Scientist: The target is a DsrE/DsrF-like family protein from Treponema: MHYKVLFRIEKFNLIDKLKHKITNYKRYCEELGDTAEIEVVFAGDVVKYFESLENDFTDSGLDIALCHNALTGQNMPDINYKNIRTVRAGIGEIISRKAEGFIEYTIE

The starting antibody Fv, numbered sequentially along each chain, is: VH: QVQLVQSGAEVKKPGASVKVSCKASGYTFTSKDMHWVRQAPGQGLEWMGYIDLDDGDTKYNEKFRGKATMTSDTSASTAYMELSSLRSDDTAVYYCARDGESDRVDGYWGQGTTVTVSS VL: DIVMTQSPSTLSASVGDRVTITCKASQDVLSYLAWYQQKPGKAPKLLISDATTLQSGVPSRFSGSGSGTEFTLTISSLQPDDFATYFCQQNYRSPLTFGQGTKLEIK

Here is the predicted structure of the unmutated complex.
């Protein structure tokens, strides 16, 4: 099977949980012979994780979307760098991807 | 109502092991992580780690890596924490605590399990 | 590890007093700060999450303030039930860490 998965995360203190979920999901897919297209939408104070672009998501092979309003709320500029892009609205990105067949998984 | 009920007090000799249980009720067991926190006599609280009850993944405070092992039995809605190679300074009350919706440790705690290690 | 330092370590007060307890983090924890009350022989009870959010069933005389590295728990008018030990706890980064505690005693 091929899946399209969108992970949504808002709180900074859930970063480690996000990393574990993605790693475990990739392992699960590999064990079953499935493939996945993975996007992660950062919408909340969690965008502060990108104050340094030397982080685990940069060049990760994941599609990384940062919400513009979340960046503004953290006094950060828009970021468009390698696999990292800024989207105008997190909710609009999520709705568009669900219309394309993405399954949303919220990290909470 | 959410409830976490822990196993009873244990008295052990140095070198032994102990497995503390934490049975959950009143919510979907796998929907929340389970944390373990210890409190040595007359001291403050120390976070030991958590287990993700959905996939069994664990995160340990490095202080307890190799000492503590966190597991679960989903069919019994029960989380476990095992301490190995017990020493007298492992004497403490051990709590399980549920992960929260917006916090990493919820307002729902077990009643505590006293583990006493003496020769 | 993020070190959480509470002050004072012991506080003596009378019923009706306004008391404050301070918690200082060794690095920025944003608003990821909780306050707990613990009585002897009992599990900690969560009073405040996210620095300021009062938990259900907790009396309104309890309040929290602060962000970043400095946080305060305030009890506006101390009641007999409030004599206990109070802990702050950051949940910004692993390992989660607690303050050393503040024992609130009857004067």
């Amino acid at each position: 099977m091929h899946y399209k998965v969108l992970f949504r995360i808002e709180k900074f203190n859930l970063i480690d949980k996000l990393k574990h979920k993605i790693t475990n999901y990739k392992r699960y897919c590999e064990e079953l012979g499935d493939t996945a297209e993975i996007e992660v939408v950062f919408a909340g104070d969690v965008v502060k994780y990108f104050e340094s672009l030397e982080n685990d998501f940069t060049d990760s092979g994941l599609d990384i979307a940062l919400c513009h309003n979340a960046l503004t709320g953290q006094n950060m500029p828009d970021i468009n760098y390698k696999n990292i892009r800024t989207v105008r609205a997190g909710i609009g990105e999520i709705i568009s991807r669900k219309a394309e067949g993405f399954i949303e998984y919220t990290i909470e | 109502q959410v409830q976490l009920v822990q196993s009873g007090a244990e008295v052990k000799k140095p070198g032994a092991s102990v497995k503390v249980s934490c049975k959950a009720s009143g919510y979907t067991f796998t929907s929340k992580d389970m944390h373990w926190v210890r409190q040595a006599p007359g001291q403050g609280l120390e976070w030991m780690g958590y287990i993700d009850l959905d996939d069994g993944d664990t995160k340990y405070n490095e202080k307890f890596r190799g000492k503590a092992t966190m597991t679960s039995d989903t069919s019994a809605s029960t989380a476990y924490m095992e301490l190995s190679s017990l020493r007298s300074d492992d004497t403490a009350v051990y709590y399980c605590a549920r992960d929260g919706e917006s916090d990493r440790v919820d307002g729902y705690w077990g009643q505590g399990t006293t583990v006493t290690v003496s020769s | 590890d993020i070190v959480m330092t509470q002050s004072p370590s012991t506080l003596s007060a009378s019923v009706g007093d306004r008391v404050t307890i301070t918690c200082k983090a060794s690095q920025d924890v944003l608003s990821y700060l909780a306050w707990y009350q613990q009585k002897p022989g009992k599990a900690p009870k969560l009073l405040i999450s996210d620095a300021t959010t009062l938990q259900s069933g907790v009396p309104s005389r309890f309040s929290g303030s602060g962000s970043g590295t400095e946080f305060t728990l305030t009890i506006s008018s101390l009641q007999p039930d409030d004599f206990a030990t109070y802990f702050c706890q950051q949940n910004y980064r692993s390992p989660l860490t607690f303050g050393q505690g503040t024992k609130l005693e009857i004067k």

Colleague: All the structures and binding outcomes we discuss are computed, and none is measured.

Scientist: What does VL R93->K do?

Colleague: This CDR-L3 arginine only grazes target F12. Predicted binding is about the same with lysine, so the starting design remains our reference. The lysine has no lasting contact, suggesting that the glancing touch contributes little.

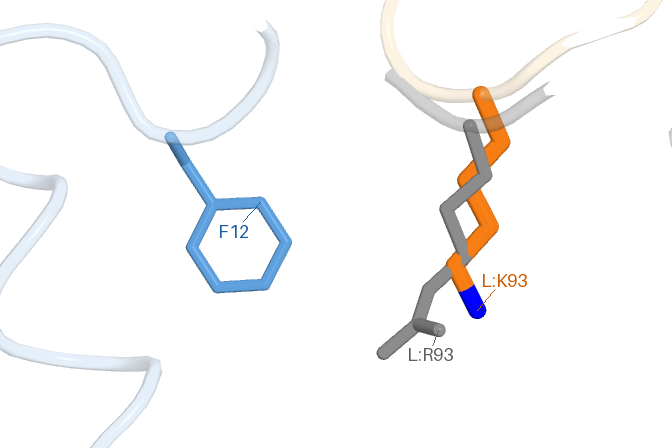
VL R93->K beside target F12, with the old side chain gray, the new one orange and the target blue. Throughout, dashed lines are the polar contacts of just the one model drawn; a bond that most other predictions lack is treated as absent in the text.

Scientist: And its neighbor, VL Y92->M?

Colleague: The tyrosine rests against target F12. Methionine is predicted to boost binding, and this variant becomes the reference. The F12 contact persists, while VL D28 gains a salt bridge to target K48, VL L30 reaches target D45, and VH R104 leaves target L14. A flexible hydrophobic side chain may let the light chain settle closer.

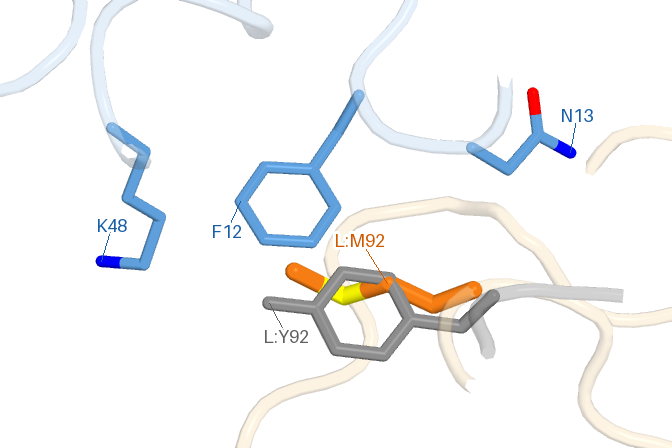
VL Y92->M with target F12, N13 and K48.

Scientist: What about VL D50->I, in CDR-L2?

Colleague: The aspartate has no consistent partner on the target. Computed binding goes down sharply, and the variant cannot be placed reliably. Direct contacts don't explain the loss.

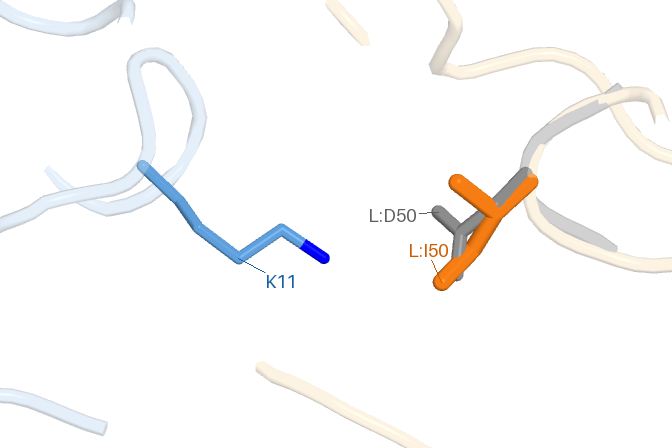
VL D50->I laid onto the reference pose, near target K11.

Scientist: How does VH D55->L fare?

Colleague: This CDR-H2 aspartate lies against target H20 and hydrogen-bonds to both H20 and N24. The modelled interaction is essentially unchanged, so the reference stays. Leucine leans on target N24, and that packing may offset the lost hydrogen bonds.

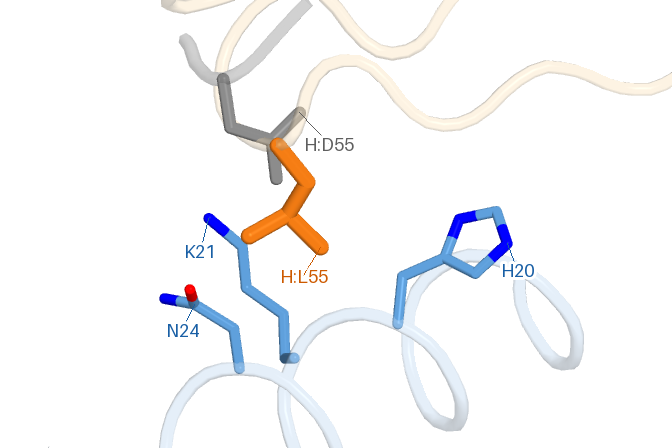
VH D55->L with target H20, K21 and N24.

Scientist: What happens with VL L30->F/VL Y32->F, both in CDR-L1?

Colleague: The leucine sits against target D45 and K48. The tyrosine contacts target F12, N13 and D45, and hydrogen-bonds to D45 and the F12 backbone. Predicted binding is much weaker, and no dependable pose emerges. Phenylalanine lacks the tyrosine's hydroxyl, which is a plausible cause, though extra bulk at VL 30 could also matter.

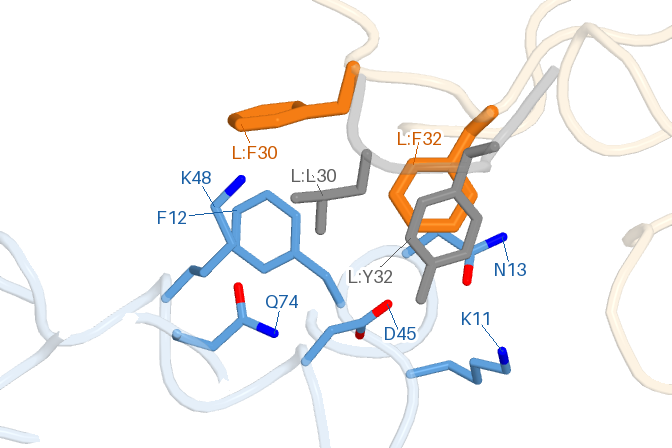
VL L30->F/VL Y32->F with target F12, N13, D45 and K48.

Scientist: And VH S102->D/VL Y32->F?

Colleague: The CDR-H3 serine brushes target K11, and the tyrosine holds target F12 and D45 as before. The modelled interaction gets far weaker. The new aspartate only skims target K11 and N13, while the phenylalanine still packs against F12 and N13 but makes no hydrogen bonds.

Elsewhere, VH D57 replaces VH D54 as a partner for target K21, and binder backbone bonds form to target D16 and H20. The links from VH D55 to target N24 and VL D28 to target K48 disappear. Losing the hydroxyl may let the Fv shift, but neither mutation is isolated.

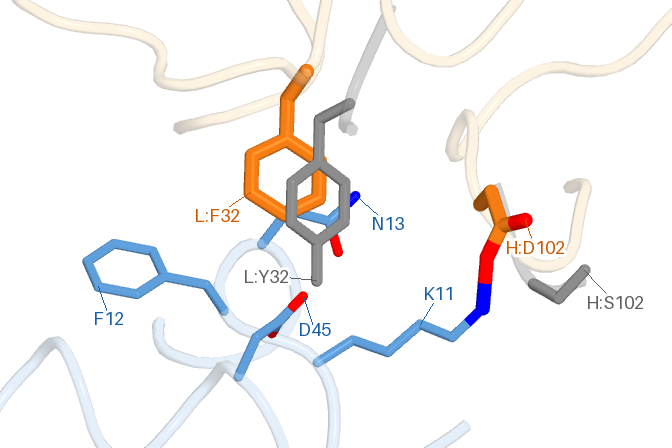
VH S102->D/VL Y32->F with target K11, F12, N13 and D45.

Scientist: What about VH K32->H/VL Y32->F?

Colleague: The CDR-H1 lysine has no stable target contact, unlike the tyrosine at target F12 and D45. This pair is predicted to diminish binding greatly, and there is no trustworthy pose to inspect. The missing hydroxyl, shared with the previous two variants, is the likelier cause.

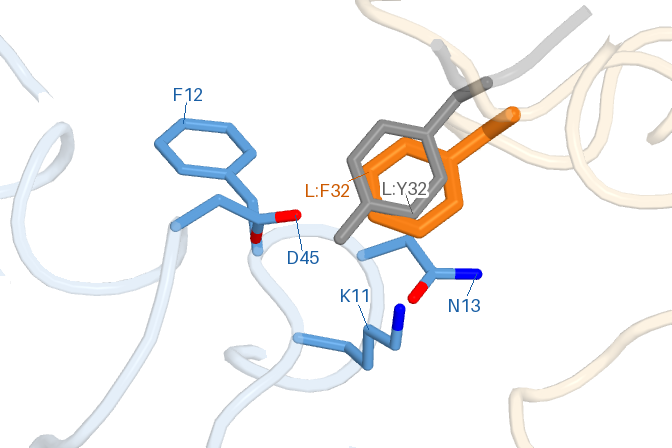
VL Y32->F with target K11, F12, N13 and D45.

Scientist: What does the charge reversal VH R104->E do?

Colleague: In the reference, this CDR-H3 arginine lightly touches target N13. The variant is inferior by the score. Glutamate finds no regular partner, and VL D28 loses its salt bridge to target K48. The arginine may help indirectly, through loop shape or charge balance.

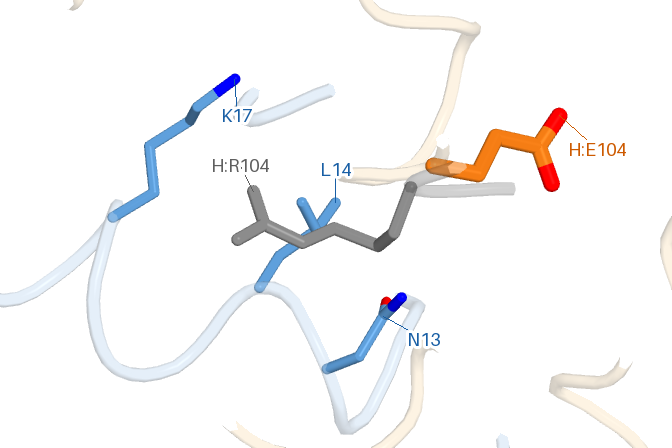
VH R104->E with target N13, L14 and K17.

Scientist: How about VH D54->Y/VL L30->H?

Colleague: The aspartate forms a salt bridge with target K21, and the leucine meets target D45 and K48. Computed binding goes down steeply. The new tyrosine doesn't engage the target, and histidine lies against target F12 and K48.

VH D57 picks up target K21 and the VH T58 backbone bonds to target H20. However, VH D55 loses its bond to target N24, VL D28 its bridge to K48, and VL Y32 its packing on D45. Both the lost charge and the altered CDR-L1 fit could contribute.

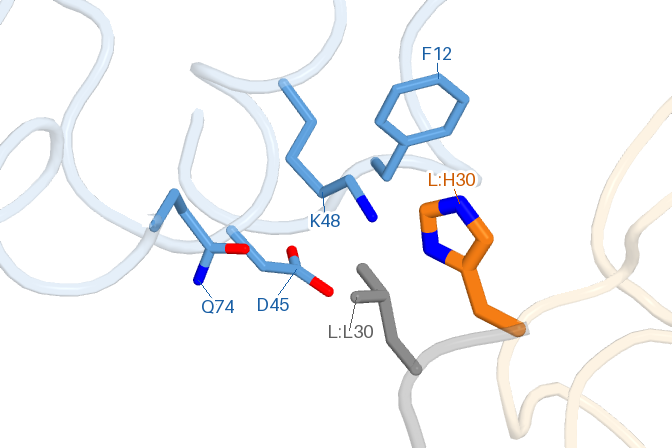
VL L30->H with target F12, D45, K48 and Q74.

Scientist: And VH D55->I/VL L30->Q?

Colleague: The aspartate bonds to target H20 and N24, while the leucine covers target D45 and K48. Predicted binding is far weaker. Isoleucine rests on target K21 and N24, but glutamine scarcely reaches D45, K48 and Q74. Since VH 55 tolerates leucine, I suspect the lost packing at VL 30, although isoleucine's different branching could also cost something.

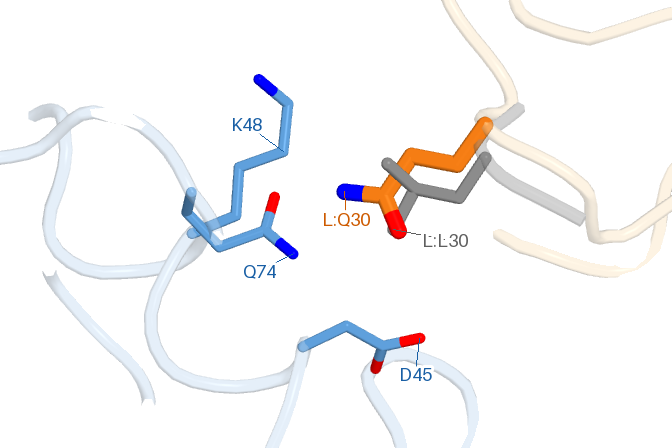
VL L30->Q with target D45, K48 and Q74.

Scientist: What comes of VL Y32->F/VL R93->S?

Colleague: Both original residues contact target F12 in the reference, and the tyrosine adds its hydrogen bonds there and at D45. The variant is greatly inferior by the score, and its placement is uncertain. Every variant carrying VL Y32->F fares much worse, which points to the hydroxyl even though that mutation never appears alone.

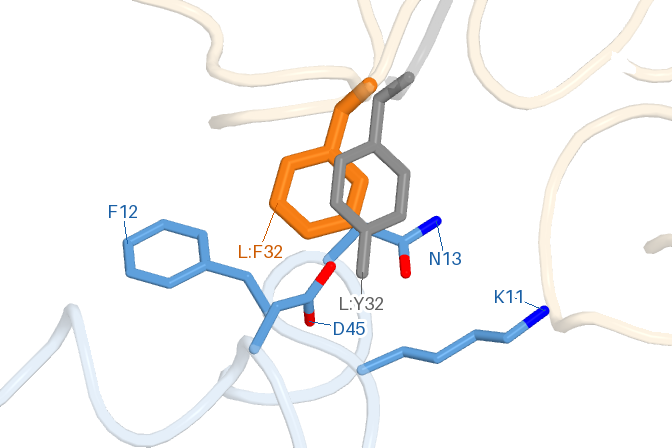
VL Y32->F beside target K11, F12, N13 and D45.

Scientist: What about VH D52->E/VL R93->T?

Colleague: The CDR-H2 aspartate just grazes target H20 and K21, and the arginine lies on target F12. Computed binding goes up, making this the new reference. Glutamate packs against target K17 and H20, hydrogen-bonds to H20 and forms a salt bridge with K21. Threonine only brushes F12. VH D103 also gains a backbone hydrogen bond to target N13 and contact with L14.

Glutamate's extra methylene probably brings its charge within reach of this basic helix, though the two mutations' effects can't be separated.

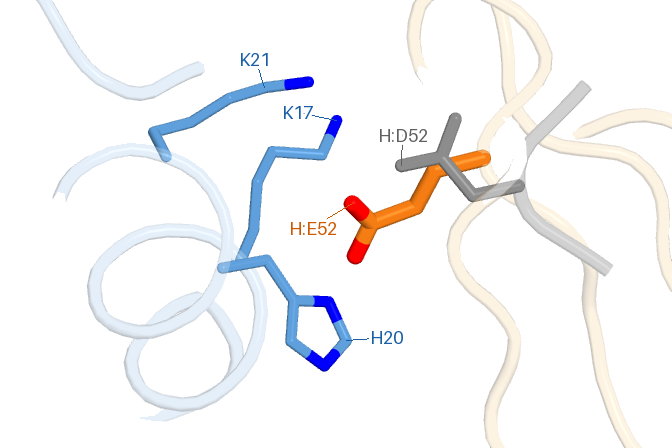
VH D52->E with target K17, H20 and K21.

Scientist: And VH Y50->W/VH D54->E, in the same loop?

Colleague: The tyrosine makes marginal contact with target D16, and the aspartate pairs with target K21. The modelled interaction gets stronger, so both mutations join the reference. Tryptophan packs against D16, and glutamate preserves the K21 salt bridge. The larger ring may fill space better, or the longer acid may pair more comfortably.

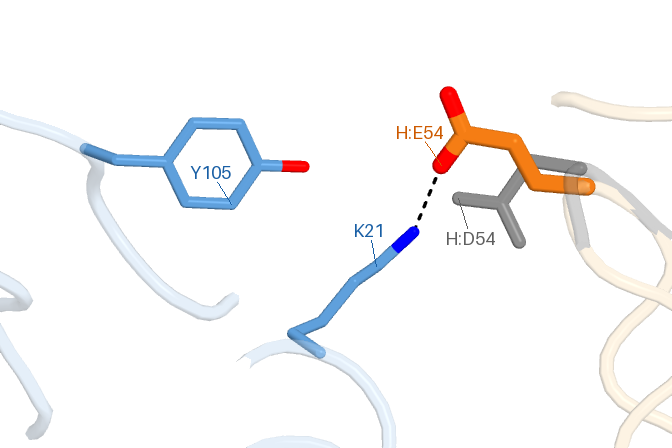
VH D54->E with target K21 and Y105.

Scientist: How does VH D57->L compare?

Colleague: This CDR-H2 aspartate sits against target H20 and hydrogen-bonds to N24. Leucine is predicted to diminish binding. It keeps the H20 contact but cannot make that hydrogen bond, and VH D55 loses its own bond to N24. VH E52 leaves target H20 in favor of a salt bridge with K21. The aspartate seems to organize the loop's polar network.

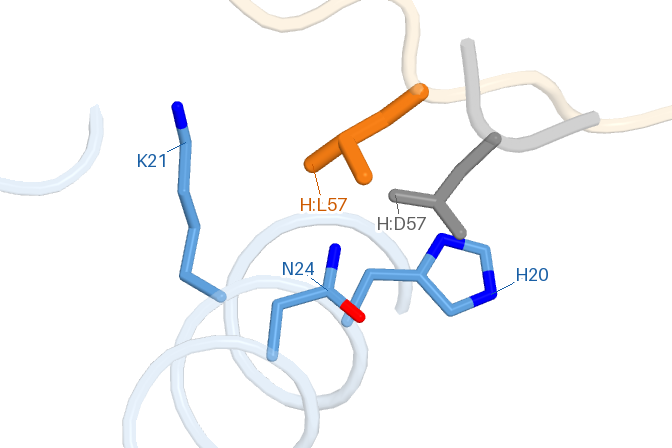
VH D57->L with target H20, K21 and N24.

Scientist: What does VL S94->M do?

Colleague: This CDR-L3 serine skims target D16. Predicted binding is much weaker with methionine. It too only skims D16, so the contacts offer no explanation.

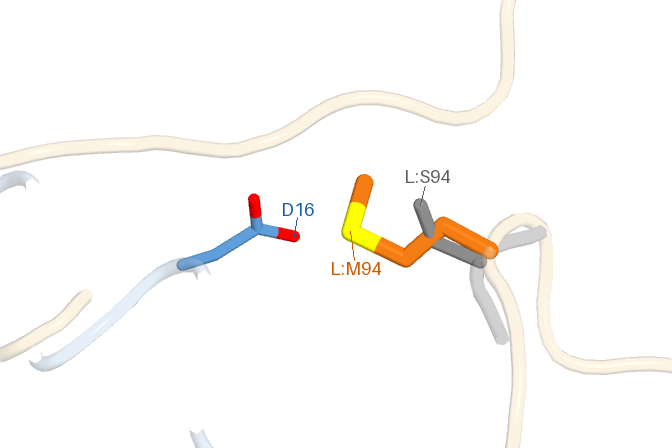
VL S94->M with target D16.

Scientist: Which design ranks highest overall?

Colleague: The one carrying VH Y50->W/VH D52->E/VH D54->E/VL Y92->M/VL R93->T. Its predicted binding is far stronger than the starting design's, and its interface is modelled with confidence.

Its sequence is: VH: QVQLVQSGAEVKKPGASVKVSCKASGYTFTSKDMHWVRQAPGQGLEWMGWIELEDGDTKYNEKFRGKATMTSDTSASTAYMELSSLRSDDTAVYYCARDGESDRVDGYWGQGTTVTVSS VL: DIVMTQSPSTLSASVGDRVTITCKASQDVLSYLAWYQQKPGKAPKLLISDATTLQSGVPSRFSGSGSGTEFTLTISSLQPDDFATYFCQQNMTSPLTFGQGTKLEIK

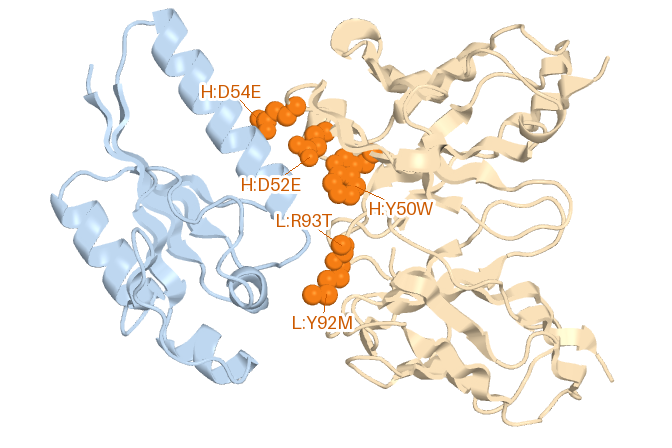
The whole final complex, with the target pale blue, the binder pale orange and side chains that differ from the start as orange spheres.

Scientist: So what does this target want from a binder?

Colleague: The predictions favor acidic side chains facing the target helix that carries K17, H20, K21 and N24. That means aspartates at VH 33 and 57 and glutamates at VH 52 and 54, while VH 55 accepts aspartate or leucine. Target D16 is met by the ring of VH W50 and the positive charge of VH K59.

Around target F12, N13, D45 and K48, they favor tyrosine at VL 32 for its ring and hydroxyl, leucine at VL 30, methionine at VL 92 and an acid at VL 28. The backbones of VH D103 and VL N91 hold target N13.

They argue against removing the VL Y32 hydroxyl, placing polar or aromatic residues at VL 30, or dropping the charge at VH 54, though that evidence comes from paired mutations. They also disfavor reversing the charge of VH R104 and introducing bulky hydrophobic side chains at VH 57, VL 50 or VL 94, even though the last two make little or no contact with the target.